A binder for the DUF5067 domain-containing protein of Ligilactobacillus aviarius has to cover a chemically mixed surface. At the site considered here, leucine, alanine and valine side chains lie among charged residues, many of them aspartates, and loops that expose their backbone. The problem is to bury the nonpolar parts while finding partners for the polar groups that lose their water.

Target sequence: MKKITLLGTTALVALTLAGCGNTNKDTKTANETKTEKAAPVYGFKNNIINMDDVKVKITKMQIVKPSDADHKSRLVLYYDITNKTGKDVSPLTFTALIDAYQDTDPNQENKLDVGPSLNKDQALTDKQDEKIKKGKTAQGSITFDLDSTTTPVVLEATTGAGKKIGKEKINITKLEQINDTNN

Starting minibinder, 67 residues: DADDEIEEIVEELIDDLDDDQVAKAREILKKFLKYAKNNGIPADRAIKILKSIVEFLRDRFFDDDDD

In silico complex, binder last:
């Protein structure tokens, strides 16, 4: 079967695989997929979250070591966010679009809390609520408090209205570990 | 009073939403408020940011989901 044309339709909000089998999948072989409607893709793939009005590219992920025994390790995501339409969008808007989970409880989902920004990232934090001009891109960062330093993190993107548009599983044991300086 | 102003903004947002939309909006707004507290964002700045997020959510509820 076919390839999935993700979503010019809402039907593809469940990237967990509503599609018709992903054979060779390449968009090049999409020529055999019939009707490819060149719809804007609402999706989360290859660290890119794409929508008709915003695009977010996660550019780096790192593990932040706890500064002391009272603090958790954090996953920090750095990202570029593009305002396609000129609506009131800022780097902080990404907070409404992304959730993180770790499967550490066999009976319940474990959604991770958003944690504090890194002290070294103060320049990003100072600008995080400023509007991005139409067609322009700004940078941001967000952290999640980890409940486990070994369990993969599942990042799940939504449209902001709660409609799920995809998820990616991150093997956090392979990520660079850093300290947050300037506590 | 910042808490009162925030609640008024939330109530204005949900005034024309159905129950499912209200629940989704409150979930996102709670996440943002926790983020603002965690990062020490002053109340007057947090209110401005909240209004921006509210407008973003309304656009999503009415443009992205016509059903």
């Amino acid at each position: 079967m076919k390839k999935i044309t993700l979503l010019g339709t809402t039907a593809l909000v469940a990237l967990t695989l509503a599609g018709c089998g992903n054979t060779n999948k390449d968009t090049k072989t999409a020529n055999e997929t019939k009707t490819e409607k060149a719809a804007p893709v609402y999706g989360f793939k290859n660290n890119i979250i794409n929508m008709d009005d915003v695009k977010v590219k996660i550019t780096k992920m790192q593990i932040v070591k706890p500064s002391d025994a009272d603090h958790k390790s954090r996953l920090v995501l750095y990202y570029d966010i593009t305002n396609k339409t000129g609506k009131d969008v800022s780097p902080l808007t990404f907070t409404a679009l992304i959730d993180a989970y770790q499967d550490t409880d066999p009976n319940q989902e474990n959604k991770l809390d958003v944690g504090p920004s890194l002290n070294k990232d103060q320049a990003l934090t100072d600008k995080q609520d400023e509007k991005i001009k139409k067609g322009k891109t700004a940078q941001g960062s967000i952290t999640f408090d980890l409940d486990s330093t070994t369990t993969p993190v599942v990042l799940e993107a939504t449209t902001g209205a709660g409609k799920k548009i995809g998820k990616e599983k991150i093997n956090i044991t392979k990520l660079e570990q850093i300290n947050d300086t300037n506590n | 009073d910042a808490d009162d102003e925030i609640e008024e903004i939330v109530e204005e947002l949900i005034d024309d939403l159905d129950d499912d939309q209200v629940a989704k909006a409150r979930e996102i707004l709670k996440k943002f408020l926790k983020y603002a507290k965690n990062n020490g964002i002053p109340a007057d700045r947090a209110i401005k940011i909240l209004k921006s997020i509210v407008e973003f959510l309304r656009d999503r509820f009415f443009d992205d989901d016509d059903d």

Every structure and every effect on binding described here is a computational prediction, not a measurement.

The starting design meets the target with its second and third helices. Its Ile28, Phe32, Tyr35, Ile49 and Phe56 cover a largely nonpolar patch that includes the target's Leu92, Ala96 and Leu97, while its Lys31, Arg45 and Arg60 pair with target aspartates. Each mutant is made from the current lead and compared with it, beginning with this design.

## S52P

The predicted outcome of S52P is no real change in binding to the target. Ser52, in the binder's third helix, hydrogen-bonds to the target's Asp88. Proline cannot do this and simply rests against the aspartate. Elsewhere, the binder's Arg45 loses a backbone hydrogen bond and its Asp64 gains a salt bridge to target Lys163. Proline usually strains a helix, so the tolerance is notable, and it suggests that the serine's bond is dispensable or compensated. The mutation is not kept.

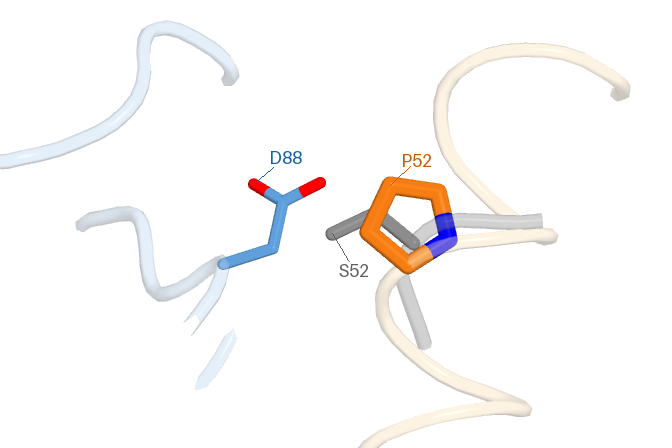
S52P beside the target's Asp88, with the old side chain in gray, the new one in orange and target residues in blue. The close-ups each come from a single predicted structure, whose polar contacts are dashed; the text counts only contacts that most of the models share.

## K31Q, D59N and D65P

Computed for K31Q, D59N and D65P together: essentially unaltered binding. Lys31, in the binder's second helix, forms a salt bridge with target Asp99 and hydrogen-bonds to the backbone of Thr95 and Ile98. Neutral glutamine keeps only the Thr95 bond and a contact with Val114.

In the third helix, Asn59 gives up the aspartate's salt bridge to target Lys87 but also escapes repulsion from Asp53. Position 65 has no lasting target contact with either residue. Losses and gains may cancel, though a combined mutant cannot separate them. The current lead stands.

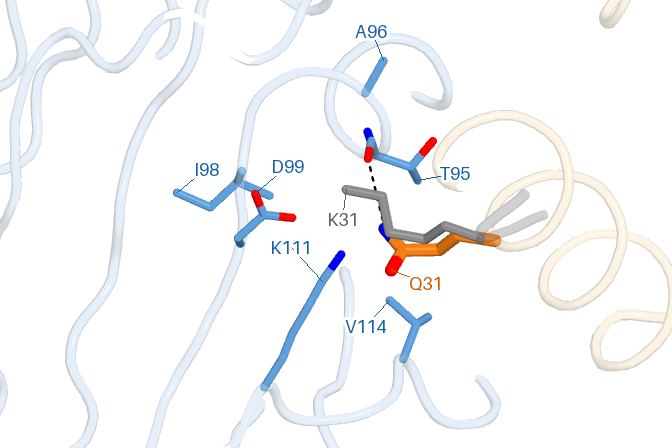
K31Q, with the target's Thr95, Ile98, Asp99 and Val114 among the residues around it.

## D63E

Now, when it comes to D63E, predicted binding stays about where it was. Asp63, late in the binder's third helix, pairs with target Lys87. Glutamate, one methylene longer, preserves that salt bridge but brings its negative charge near target Asp52. Either acid appears able to serve the lysine, and the extra reach brings no evident benefit, so Asp63 remains.

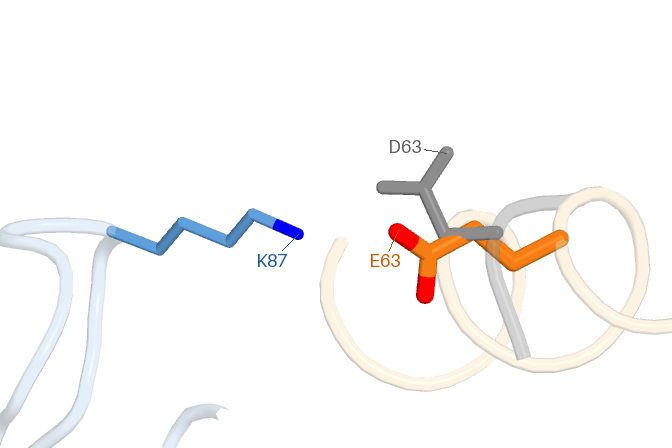
D63E and the target's Lys87.

## Y35E

With Y35E, the modelled affinity of the binder for the target holds roughly steady. Tyr35, in the second helix, lies against the target's Leu92, Val114 and Gln128 and hydrogen-bonds to Ser117 and Gln128. Glutamate retains the Leu92 contact and finds a hydrogen bond to Thr95, while the binder's Asn39 takes over bonding to Gln128. The aromatic ring seems replaceable when another side chain reaches Leu92 and the polar contacts can rearrange. The mutation is not carried forward.

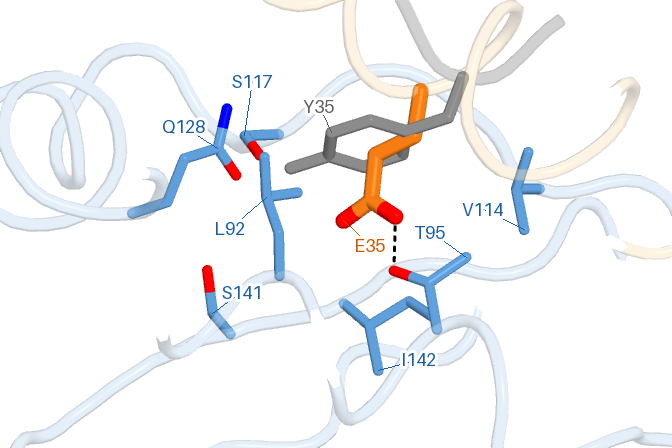
Y35E among target residues including Leu92, Thr95, Val114, Ser117 and Gln128.

## K31R

The computed outcome of K31R is no appreciable change in binding. Like lysine, arginine at this binder position pairs with target Asp99, bonds to the backbone of Thr95 and Ile98, and touches Val114. Its positive charge also comes near target Lys111. Together with the glutamine mutant, this suggests that position 31 accepts various long hydrogen-bond donors. The current lead keeps its lysine.

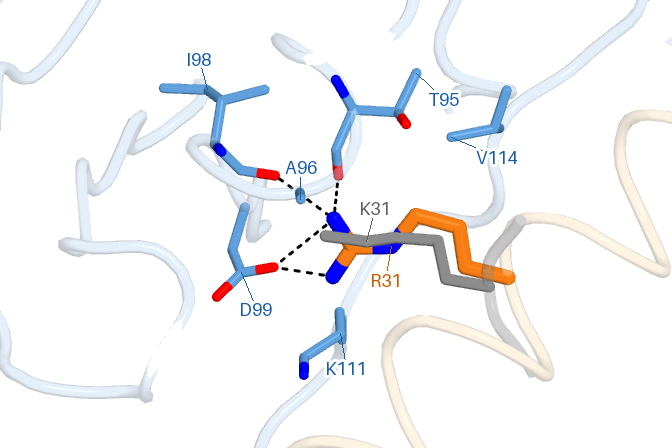
K31R near the target's Thr95, Ile98, Asp99, Lys111 and Val114.

## Y35G

Predicted for Y35G: weaker binding to the target. The mutant cannot be placed reliably on the target, so its contacts are unknown. Glycine has no side chain to reach target Leu92, which both tyrosine and glutamate touch, and its flexible backbone tends to destabilize helices. Either effect could explain why this mutation costs more than Y35E. Tyr35 stays.

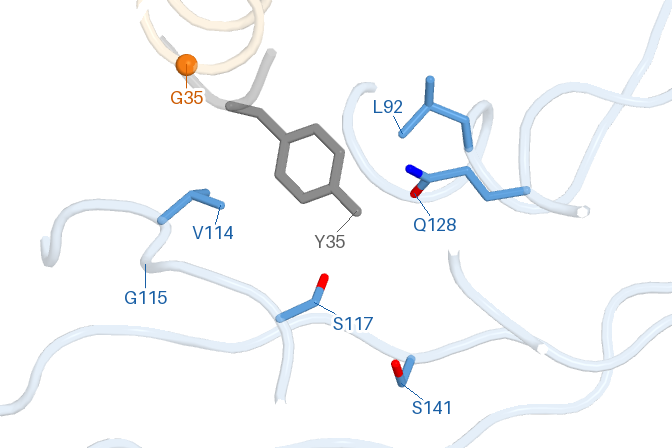
Y35G laid onto the earlier design's pose, with target residues including Leu92, Val114, Ser117 and Gln128.

## A36L

When it comes to A36L, predicted binding gets much better. Neither alanine nor leucine at this second-helix position makes a persistent contact with the target. The differences appear elsewhere: the binder's Phe32 extends its contact from target Leu92 to Thr95 and Ala96, and its Arg60 settles against Gly160, although its Asn38 loses a hydrogen bond to the Val114 backbone.

A plausible reading is that the larger leucine fills space within the binder and adjusts how its helices present their side chains. A residue can thus matter without touching the target. This mutant becomes the current lead.

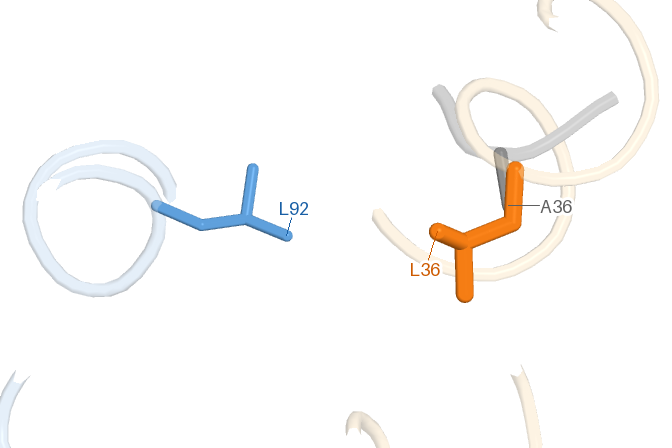
A36L and the target's Leu92.

## F61V

With F61V, the predicted affinity falls. Phe61, in the binder's third helix, lies against Ala161 in a target loop, whereas the shorter valine only grazes it. This glycine- and alanine-rich loop offers little side-chain surface, so the binder probably has to supply the reach and bulk. Valine's poor fit to helical backbones may add to the cost. Phe61 is retained.

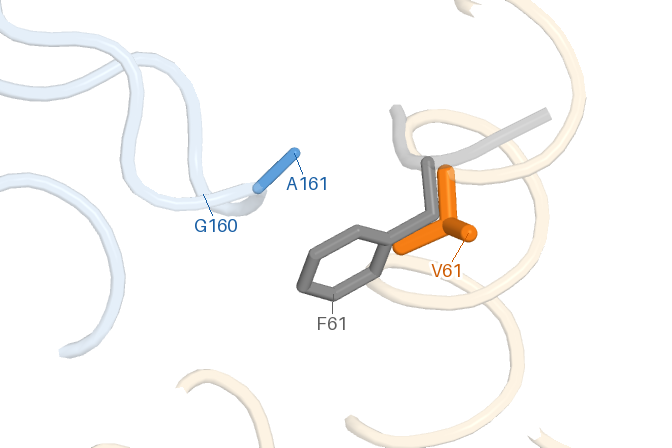
F61V beside the target's Gly160 and Ala161.

## F32I, F56Y and L57R

The modelled outcome of F32I, F56Y and L57R together is a large loss of binding. In the binder's second helix, Phe32 spans the target's Leu92, Thr95 and Ala96, but isoleucine reaches only Thr95. In the third, Tyr56 keeps the phenylalanine's contacts with Val89, Thr93 and Leu97 and adds a hydrogen bond to Asp53. Arg57 touches Gly160, as leucine does, and also bonds to its backbone.

New hydrogen bonds do not guarantee improvement, since polar groups must shed water to form them. Reduced nonpolar coverage at position 32 is a possible cause, but no mutation is isolated here, and none is kept.

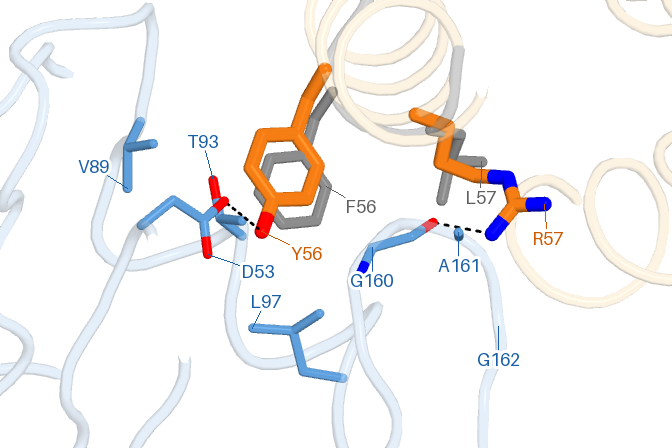
F56Y and L57R with target residues including Asp53, Val89, Thr93, Leu97 and Gly160.

## N39E

Computed for N39E: tighter binding to the target. Asn39, in the binder's second helix, touches target Pro116 and hydrogen-bonds to both the backbone and side chain of Ser117. Glutamate maintains those bonds and lies against Ser117 itself. A charged carboxylate is a strong acceptor for backbone NH and hydroxyl groups, which may explain the gain.

Around it, the binder's Asn38 regains its bond to the Val114 backbone and touches Pro116, and its Phe56 reaches Ala96, while its Tyr35 gives up hydrogen bonds to Ser117 and Gln128. The current lead now carries A36L and N39E.

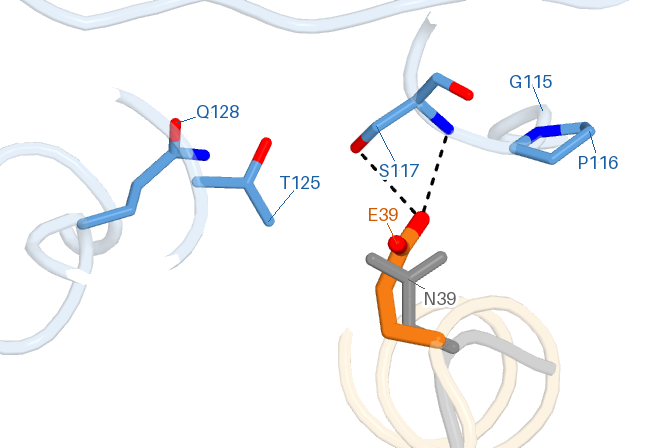
N39E near the target's Pro116, Ser117, Thr125 and Gln128.

## R45L

Now for R45L: predicted binding gets much worse. Arg45, in the binder's third helix, forms a salt bridge with target Asp129 and a hydrogen bond to the backbone of Asp126. Leucine can form neither, and the mutant yields no dependable model of the complex. The likely lesson is that this acidic stretch needs a positive, hydrogen-donating partner. The mutation is dropped.

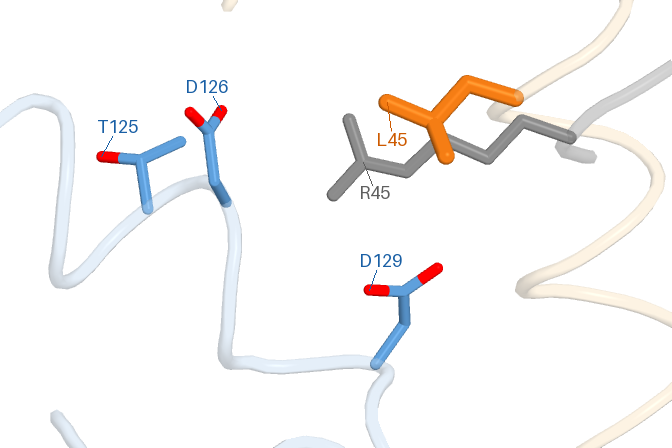
R45L with the target's Thr125, Asp126 and Asp129.

## F32L

With F32L, the expected affinity falls sharply. Leucine at this binder position holds none of the phenylalanine's contacts with the target's Leu92, Thr95 and Ala96. The binder also changes its placement, its Phe56 leaving Ala96 and its Arg60 leaving Gly160. Hydrophobicity alone appears insufficient here, and the broad, flat ring is probably what spans the patch. This fits the earlier mutant containing F32I, and Phe32 stays.

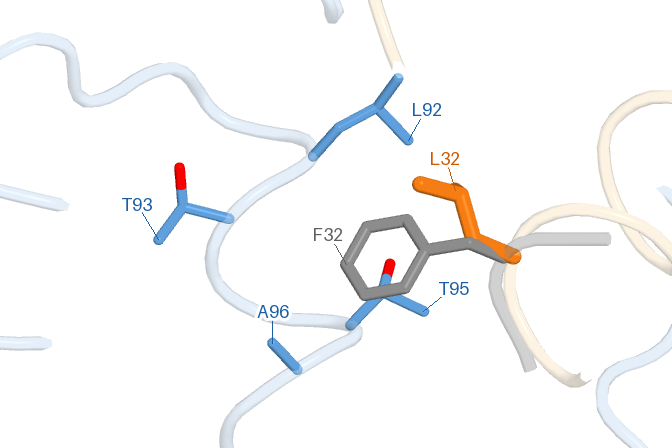
F32L facing the target's Leu92, Thr93, Thr95 and Ala96.

## D1S, K24I and I53V

The predicted outcome of D1S, K24I and I53V together is a gain in binding. Lys24, in the binder's second helix, touches target Gly162, and isoleucine covers both Gly162 and Ala161. Position 1 stays clear of the target, while shortening Ile53 to valine in the third helix removes a marginal contact with Thr93. The binder's Leu57 also loses touch with Gly160.

A nonpolar side chain suits the small, uncharged residues of this loop, making K24I an appealing explanation, but its share cannot be separated from the others. All three mutations enter the current lead.

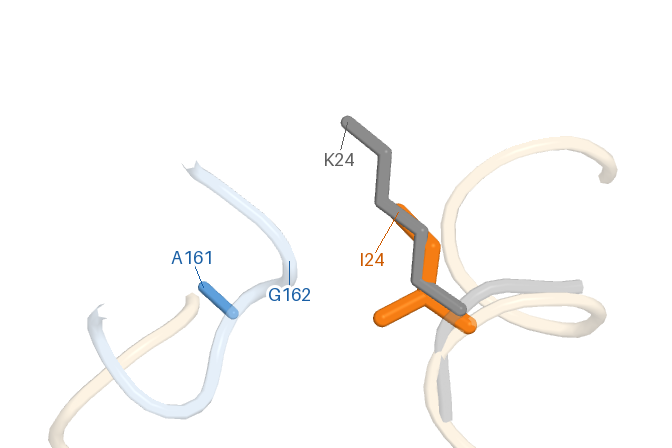
K24I beside the target's Ala161 and Gly162.

## L13V

Computed for L13V: much weaker binding to the target. Position 13 lies in the binder's first helix and has no stable target contact as either residue. Yet the binder sits differently, with its Lys34 moving from target Val114 to Asp113 and its Glu39 leaving Thr125. These contacts do not readily explain so large a loss. The smaller, branched valine may disturb the internal packing that supports the binding helices. Leu13 remains.

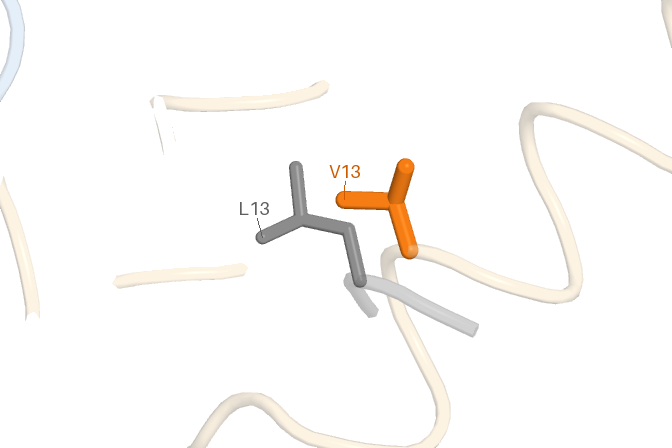
L13V, with no target residue near enough to be drawn.

## L13V, I49R and F61I

When it comes to L13V, I49R and F61I together, predicted binding gets much worse. Val13 again lies away from the target. In the binder's third helix, Ile49 touches target Leu92 and Asp129; arginine keeps those contacts, adds Gln128 and bonds to the Thr125 backbone. Ile61 preserves the contact with Ala161.

The binder is again displaced. Because L13V alone produces a large predicted loss, this mutant says little about the other two mutations, except that together they do not rescue it. None is adopted.

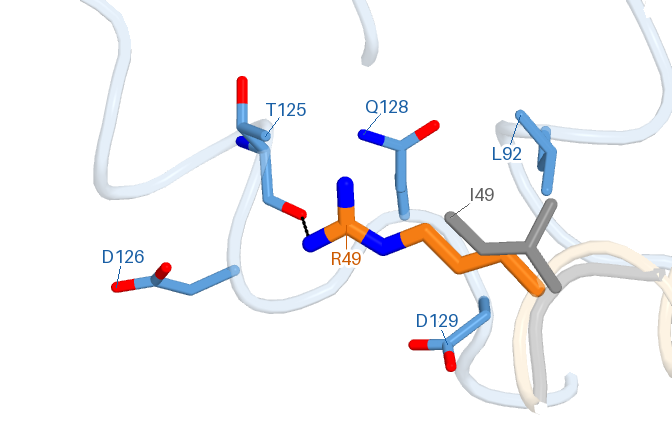
I49R, with the old binder laid onto the new pose, near the target's Leu92, Thr125, Asp126, Gln128 and Asp129.

## The final design and its target

The best design carries D1S, K24I, A36L, N39E and I53V. It is predicted to bind far better than the starting design, and its interface is modelled with confidence.

Final sequence: SADDEIEEIVEELIDDLDDDQVAIAREILKKFLKYLKNEGIPADRAIKILKSVVEFLRDRFFDDDDD

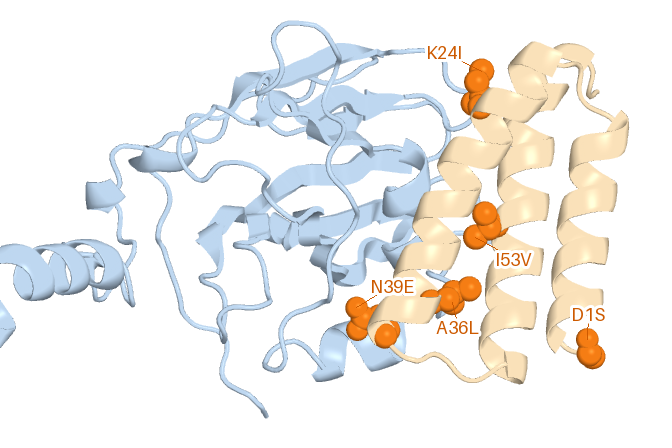
The whole final complex, with the target in pale blue, the binder in pale orange and side chains that differ from the start as orange spheres.

The predictions favor a nonpolar center, with the binder's Phe32 spanning the target's Leu92, Thr95 and Ala96, flanked by Ile28, Ile49 and Phe56. At the target's Ala161 loop they favor a bulky hydrophobic residue such as Phe61 and, less certainly, Ile24. Around this center they favor arginine at binder position 45 for target Asp129 and glutamate at 39 for target Ser117. Away from the contact surface, they prefer leucine at binder positions 13 and 36, probably as structural support.

Binder positions 31, 52 and 63 appear more forgiving, and 35 accepts tyrosine or glutamate. The predictions argue against glycine at 35, a nonpolar replacement for Arg45, and smaller side chains such as leucine at 32 or valine at 13 and 61.